# Fitting a helical minibinder to a DUF309 protein

A surface that mixes alanine and leucine with charged and polar groups poses a chemical problem: a partner must cover the hydrocarbon without leaving polar atoms stripped of water and unpaired. Here that surface belongs to a DUF309 domain-containing protein from the Telluria group, and the partner is a 70-residue minibinder.

Target sequence: MTDDDFLRSFTACTLPPDQFNHAGHIRLAWIHLQRHDFDGAVEGTCRGIRAYATHLGATSKFHHTITVALLHLLRAGGATDRNLSWYQFVNANQALMHNARAALALHYSDARINSDDARQHFVEPDLAPLPE

Starting binder: MTVEEVAEEMRRRFRLNKRLLFEFLNNEDDIEDFLEYAVGLLSKQNGYSEEEREEFKRLLREVIEEVRRE

Modelled complex:
């Protein structure tokens, strides 16, 4: 599936639900980081995930702080490098593909990441700053 | 910060987030993935050489094991 086909399918909520998973969320964020500045990528990624979750009747599954924090981690992993294909990016970022929760837990305590504020709005990390 | 100073700061932080150690880093593969991420991030932030990165990885693994035993 091409990047354009993936983005179109995700945005139209026609992407097969078994691809609306961790890897699919990262690919959506990666496409936005390839095409937009950081703020635009945050907006597009959050909008896409929220819309798809709403389409599936799972609006409560959207987590704003996790989504934004993940974009920071992906940018630090080279997501803005237009010389990398999706597959090259995945190979270079296996830790995030396999266990993003452990990576996020370096930055956020359990209490902060599970708070209602963190789910509804981006909150700053309490353990370690996110990469620039 | 020196490798030792950052490792001691990380000890304090792991004590504040023991759920990380018991729920997310409960097997060797997850520990290794976390170490690759954390060592890469913190070594870049502190300007560590390749030798310092290897020492930091060893120290950070040791800190994780020690805090888990507490």
């Amino acid at each position: 599936m091409t990047d354009d086909d993936f983005l179109r399918s995700f945005t139209a909520c026609t992407l097969p639900p078994d691809q609306f998973n961790h890897a699919g969320h990262i690919r959506l964020a990666w496409i936005h980081l390839q095409r937009h500045d950081f703020d635009g990528a945050v907006e597009g990624t959050c909008r896409g995930i929220r819309a798809y979750a709403t389409h599936l009747g799972a609006t409560s599954k959207f987590h704003h702080t996790i989504t934004v924090a993940l974009l920071h981690l992906l940018r630090a992993g080279g997501a803005t490098d237009r010389n990398l294909s999706w597959y090259q990016f995945v190979n270079a970022n296996q830790a995030l593909m396999h266990n993003a929760r452990a990576a996020l837990a370096l930055h956020y305590s359990d209490a902060r990441i599970n708070s209602d504020d963190a789910r509804q709005h981006f909150v700053e990390p309490d353990l370690a700053p996110l990469p620039e | 910060m020196t490798v030792e100073e950052v490792a001691e700061e990380m000890r304090r932080r792991f004590r504040l987030n023991k759920r990380l150690l018991f729920e997310f880093l409960n097997n060797e593969d997850d520990i290794e993935d976390f170490l690759e991420y954390a060592v890469g991030l913190l070594s870049k932030q502190n300007g560590y050489s390749e030798e310092e990165r290897e020492e930091f990885k060893r120290l950070l693994r040791e800190v994780i094991e020690e805090v888990r035993r507490e």

All structures and binding outcomes here are computed predictions, not measurements. Each design mutates the parent sequence, meaning the best binder so far. Residues belong to the binder unless marked as the target's.

Design 1. The mutation is aspartate 30 to asparagine, in helix 2, where Asp30 hydrogen-bonds to target Asn99. Calculations indicate that it is neutral toward complex formation, and it is not kept. Asn30 only grazes that residue, suggesting that the hydrogen bond contributes little.

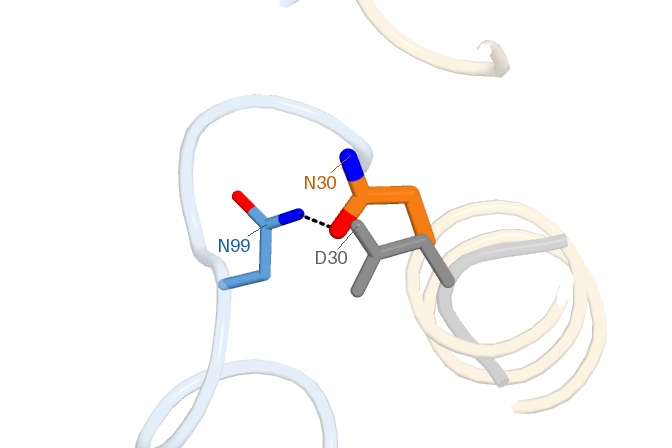
Aspartate 30 to asparagine beside target Asn99, with the old side chain gray, the new one orange and the target's residues blue. These views use one predicted model apiece and draw its polar contacts as dashes; the text follows the consensus of the predictions, so the two can differ.

Design 2. Phenylalanine 34 to tryptophan enlarges a helix 2 ring that rests on target Ala102 and Leu106. Versus the parent sequence, the variant is probably an equally good binder, and it is set aside. Trp34 keeps both contacts and hydrogen-bonds to the backbone of target Ala102, a gain perhaps offset by packing lost at Arg13 and Arg19.

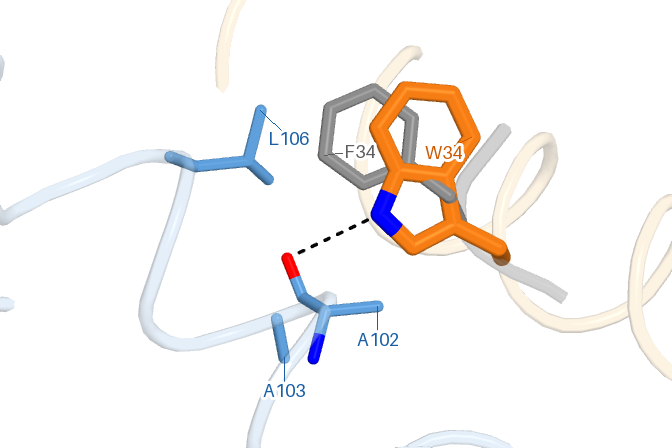
Phenylalanine 34 to tryptophan, with target Ala102, Ala103 and Leu106.

Design 3. Tyrosine 37 to arginine replaces a helix 2 residue that lies against target Leu73, Ala103 and Leu106 and hydrogen-bonds to target His107. The variant is predicted to engage the target less strongly and is dropped. It cannot be placed reliably, but a charge plausibly suits this nonpolar patch poorly.

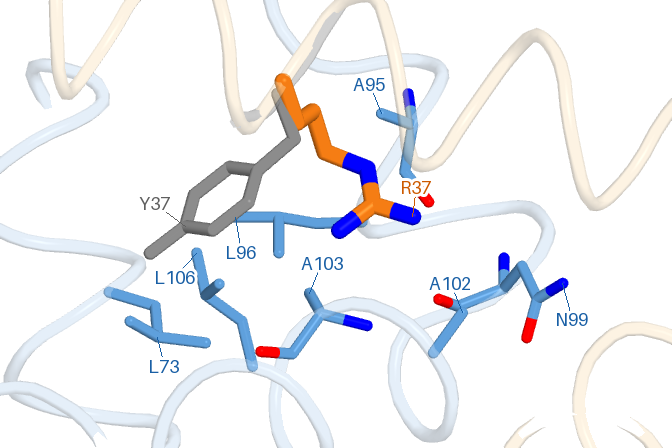
Tyrosine 37 to arginine, laid onto the parent's pose, with target residues including Leu73, Ala103 and Leu106.

Design 4. Leucine 16 to methionine accompanies phenylalanine 34 to tryptophan. Leu16, in helix 1, has no lasting target contact, while Phe34 touches target Ala102 and Leu106. The model estimates essentially unchanged binding, so neither is kept. Met16 also finds no partner and Trp34 repeats its earlier contacts, suggesting that methionine adds little.

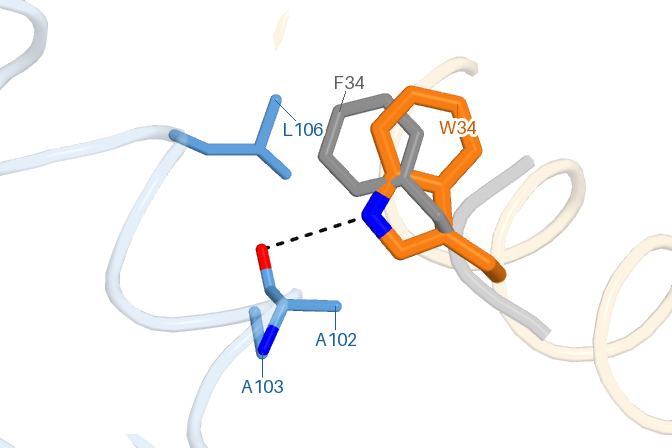
Phenylalanine 34 to tryptophan in the double mutant, with target Ala102, Ala103 and Leu106.

Design 5. Phenylalanine 34 to glycine removes the ring covering target Ala102 and Leu106. The predicted strength of binding shrinks, and Phe34 stays. No dependable geometry emerges, but glycine probably both sacrifices nonpolar packing and loosens the helix.

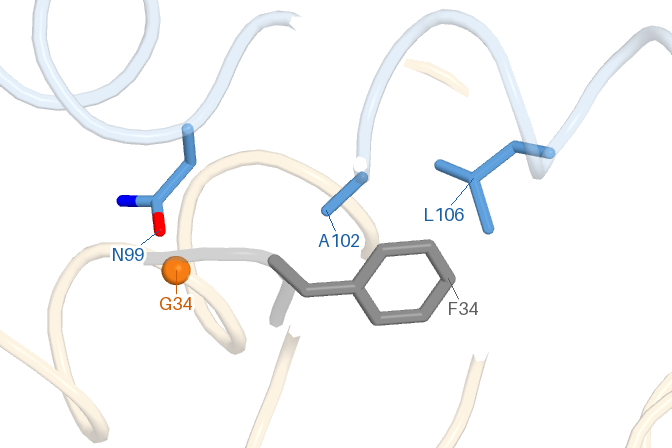
Phenylalanine 34 to glycine, with target Asn99, Ala102 and Leu106.

Design 6. Leucine 20 to lysine puts a charge where helix 1 meets target Ala102 and Ala105. In the model this seems binding-neutral, and it is not adopted. Lys20 lies against target Asp110 instead, while Leu25 reaches target Ala102, which may compensate for the lost packing.

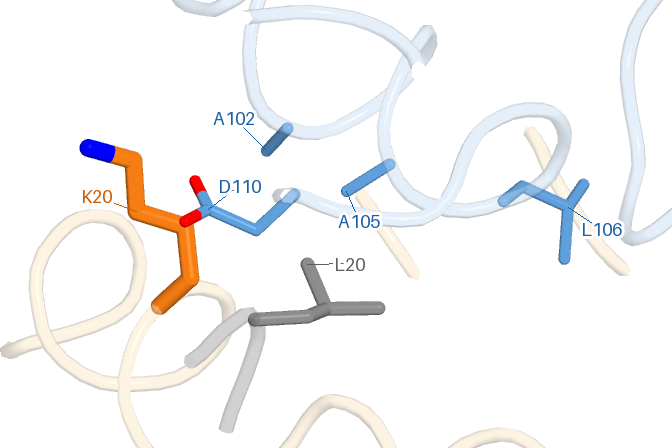
Leucine 20 to lysine, with target Ala102, Ala105, Leu106 and Asp110.

Design 7. Arginine 19 to glutamate is paired with phenylalanine 34 to serine. Arg19, in helix 1, forms a salt bridge with target Asp110, and Phe34 covers target Ala102 and Leu106. Calculations indicate that the pair disfavors complex formation, and it is discarded. The bound arrangement is uncertain; charge repulsion, loss of the ring or both could be responsible.

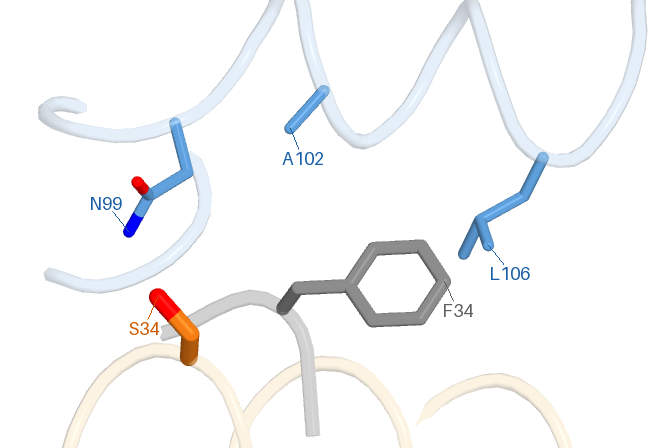
Phenylalanine 34 to serine in the double mutant, with target Asn99, Ala102 and Leu106.

Design 8. Leucine 16 to lysine alters a position with no persistent target contact. Versus the parent sequence, the variant is predicted to be the stronger binder, and it becomes the new parent. Lys16 has no stable partner either. Elsewhere, Leu25 meets target Ala102 and Asp33 meets target His98, while Met10, Arg13 and Arg19 lose some packing. These contacts do not clearly explain the gain.

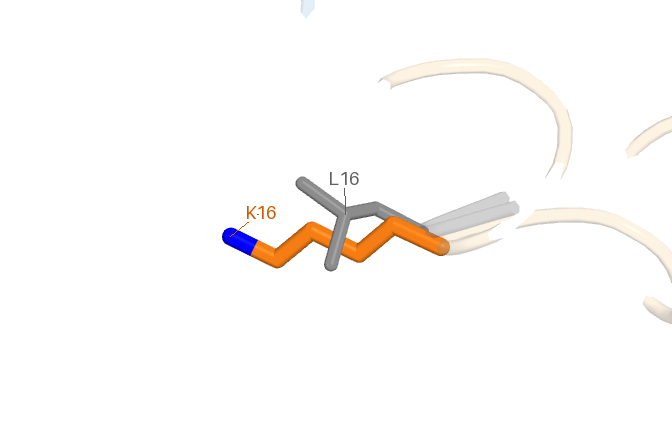
Leucine 16 to lysine, with the old binder laid onto the new pose and no target residue near enough to draw.

Design 9. Asparagine 17 to alanine comes with leucine 25 to valine. Asn17, in helix 1, now only brushes target Leu127, and Leu25, in the loop, rests on target Ala102. The variant is predicted to engage the target far more strongly, and both mutations are carried forward. Ala17 settles against target Ala105, Val25 makes only glancing contacts, and the backbones of Lys16, Lys18 and Arg19 gain hydrogen bonds to target Asp110. A small alanine may let helix 1 approach more closely, although neither mutation is tested alone.

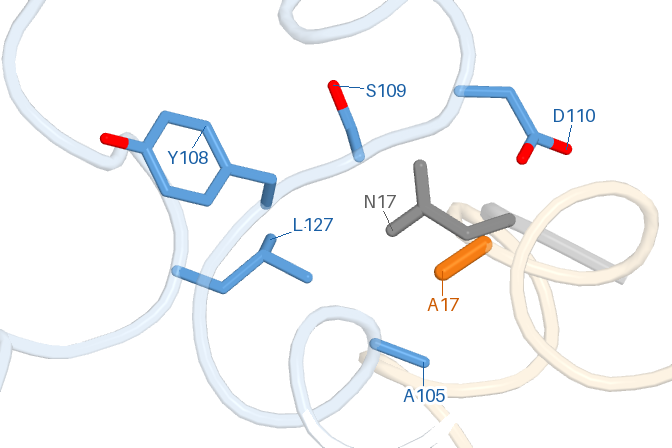
Asparagine 17 to alanine, with the old binder laid onto the new pose, near target residues including Ala105, Asp110 and Leu127.

Design 10. Leucine 20 to proline joins leucine 21 to valine in helix 1. Both leucines touch target Ala105; Leu20 also reaches target Leu104 and Ile113, and its backbone hydrogen-bonds to target Asp110. The model estimates greatly diminished binding, and both are rejected. The binder shifts, Pro20 skims target Arg101, Val21 moves to target Ala102, and backbone bonds to target Asp110 are lost. Proline lacks an amide hydrogen and distorts helices, a plausible cause, but valine may contribute.

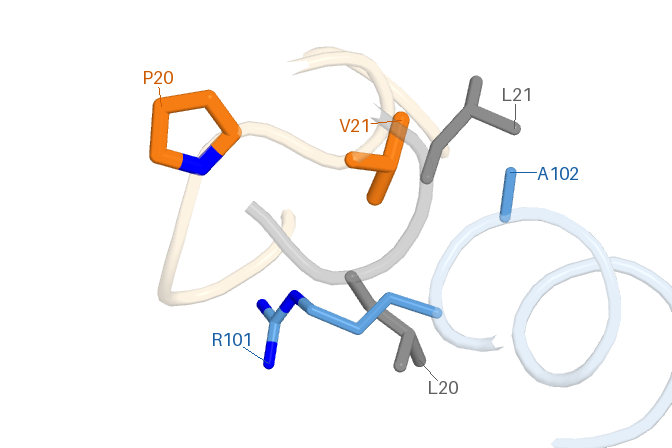
Leucine 20 to proline and leucine 21 to valine, with the old binder laid onto the new pose, near target Arg101 and Ala102.

Design 11. Phenylalanine 24 to tyrosine adds a hydroxyl to a helix 1 ring lying against target Arg101. The predicted strength of binding persists, and the parent sequence stands. Tyr24 keeps the contact and adds a hydrogen bond to that arginine, which may merely replace one made with water.

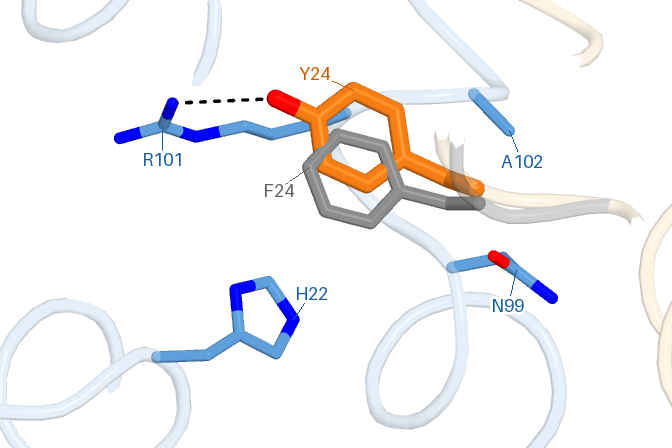
Phenylalanine 24 to tyrosine, with target His22, Asn99, Arg101 and Ala102.

Design 12. Aspartate 33 to threonine changes a helix 2 residue that touches and hydrogen-bonds to target His98. In the model this seems to help binding, and it joins the parent sequence. Thr33 nestles against target Ala95 and His98, while Asp30 takes over the hydrogen bond. Threonine's methyl group probably adds nonpolar contact without leaving the histidine unpaired.

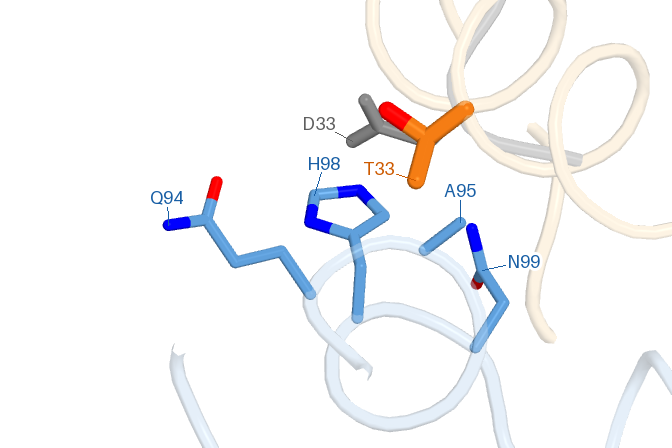
Aspartate 33 to threonine, with target Gln94, Ala95, His98 and Asn99.

Design 13. Tyrosine 37 to leucine replaces a ring that now spans target Ala95, Leu96, Ala103 and Leu106. Calculations indicate that this disfavors complex formation, so Tyr37 remains. Leu37 reaches only target Ala95 and Leu96. Taken with the arginine result, this suggests that the position needs both reach and a broad nonpolar face.

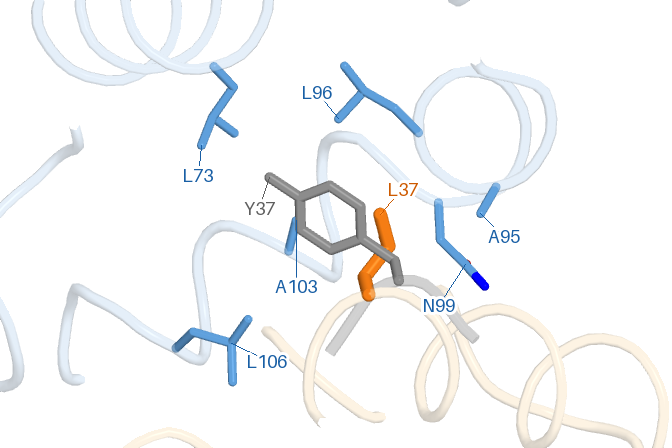
Tyrosine 37 to leucine, with target residues including Ala95, Leu96, Ala103 and Leu106.

Design 14. Leucine 21 to isoleucine moves the branch point of a side chain touching target Ala105. Versus the parent sequence, the variant is expected to be a far weaker binder, and it is dropped. Ile21 keeps that contact and Arg19 and Leu20 gain packing, but Phe34 leaves target Leu106. Branching near the backbone may disturb how the helices sit, though the contacts hardly explain so large a loss.

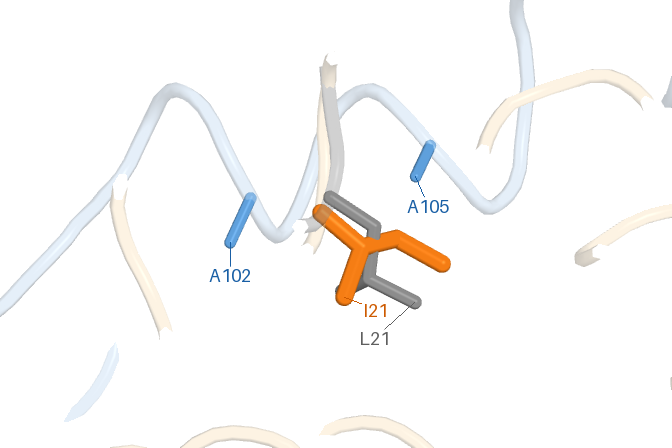
Leucine 21 to isoleucine, with target Ala102 and Ala105.

Design 15. Lysine 18 to asparagine alters a helix 1 residue whose backbone hydrogen-bonds to target Asp110. The variant is predicted to engage the target far less strongly and is discarded. Asn18 touches and hydrogen-bonds to that aspartate, but the binder shifts: Lys16 loses its backbone bond, Ala17 leaves target Ala105 and Phe14 leaves target Leu106. The new side chain may compete with the backbone for the same partner.

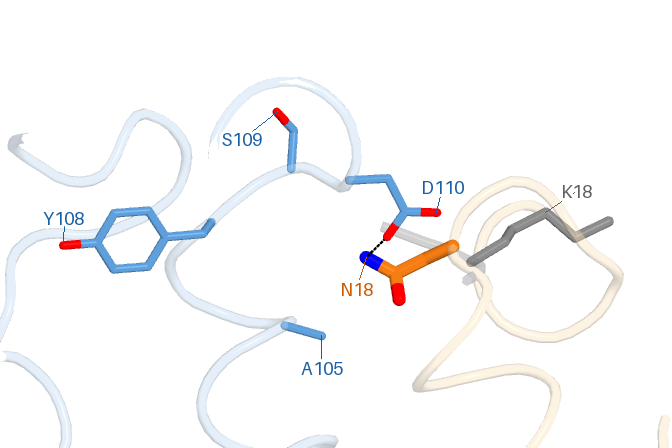
Lysine 18 to asparagine, with target Ala105, Tyr108, Ser109 and Asp110.

Design 16. Leucine 20 to lysine is made in a parent sequence whose Leu20 rests on target Leu104 and Ala105 and bonds through its backbone to target Asp110. The model estimates sharply diminished binding, and leucine is retained. Lys20 loses these contacts and only grazes target Asn114. The same mutation is neutral in design 6, so the leucine probably matters more once helix 1 is anchored at target Asp110.

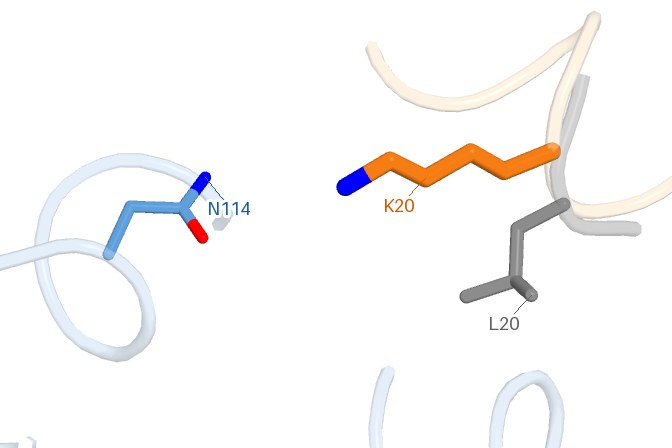
Leucine 20 to lysine, with the old binder laid onto the new pose, near target Asn114.

The best binder overall is design 12, which combines Lys16, Ala17, Val25 and Thr33. Its interface is modelled with confidence, and its predicted binding is far better than that of the starting binder.

Final binder: MTVEEVAEEMRRRFRKAKRLLFEFVNNEDDIETFLEYAVGLLSKQNGYSEEEREEFKRLLREVIEEVRRE

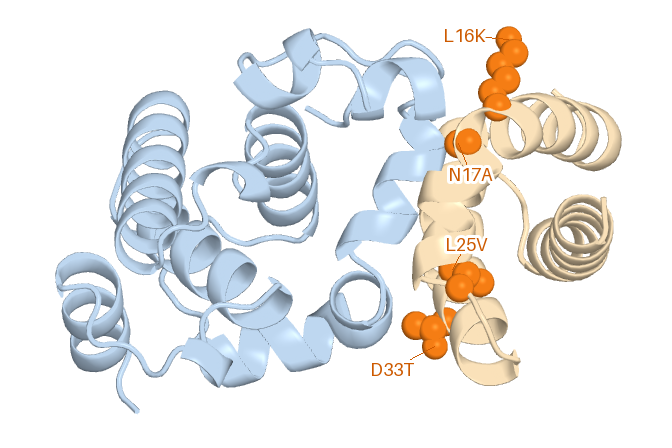
The final complex, with the target pale blue, the binder pale orange and side chains that differ from the start as orange spheres.

The predictions favor a binder whose helix 1 backbone, at positions 16 and 18 to 20, hydrogen-bonds to target Asp110, while Ala17, Leu20 and Leu21 cover target Ala105. They favor lysine at 16 and 18, and alanine at 17 together with valine at 25. On helix 2, they prefer threonine at 33 against target Ala95 and His98, a large aromatic ring at 34 over target Ala102 and Leu106, and tyrosine at 37 across the neighboring nonpolar patch.

Extra hydrogen bonds from positions 24 and 34 bring no predicted advantage. The predictions argue against a very small residue at 34 and against arginine or leucine at 37. Once helix 1 is anchored, they strongly disfavor asparagine at 18, lysine at 20, isoleucine at 21, and proline at 20 combined with valine at 21.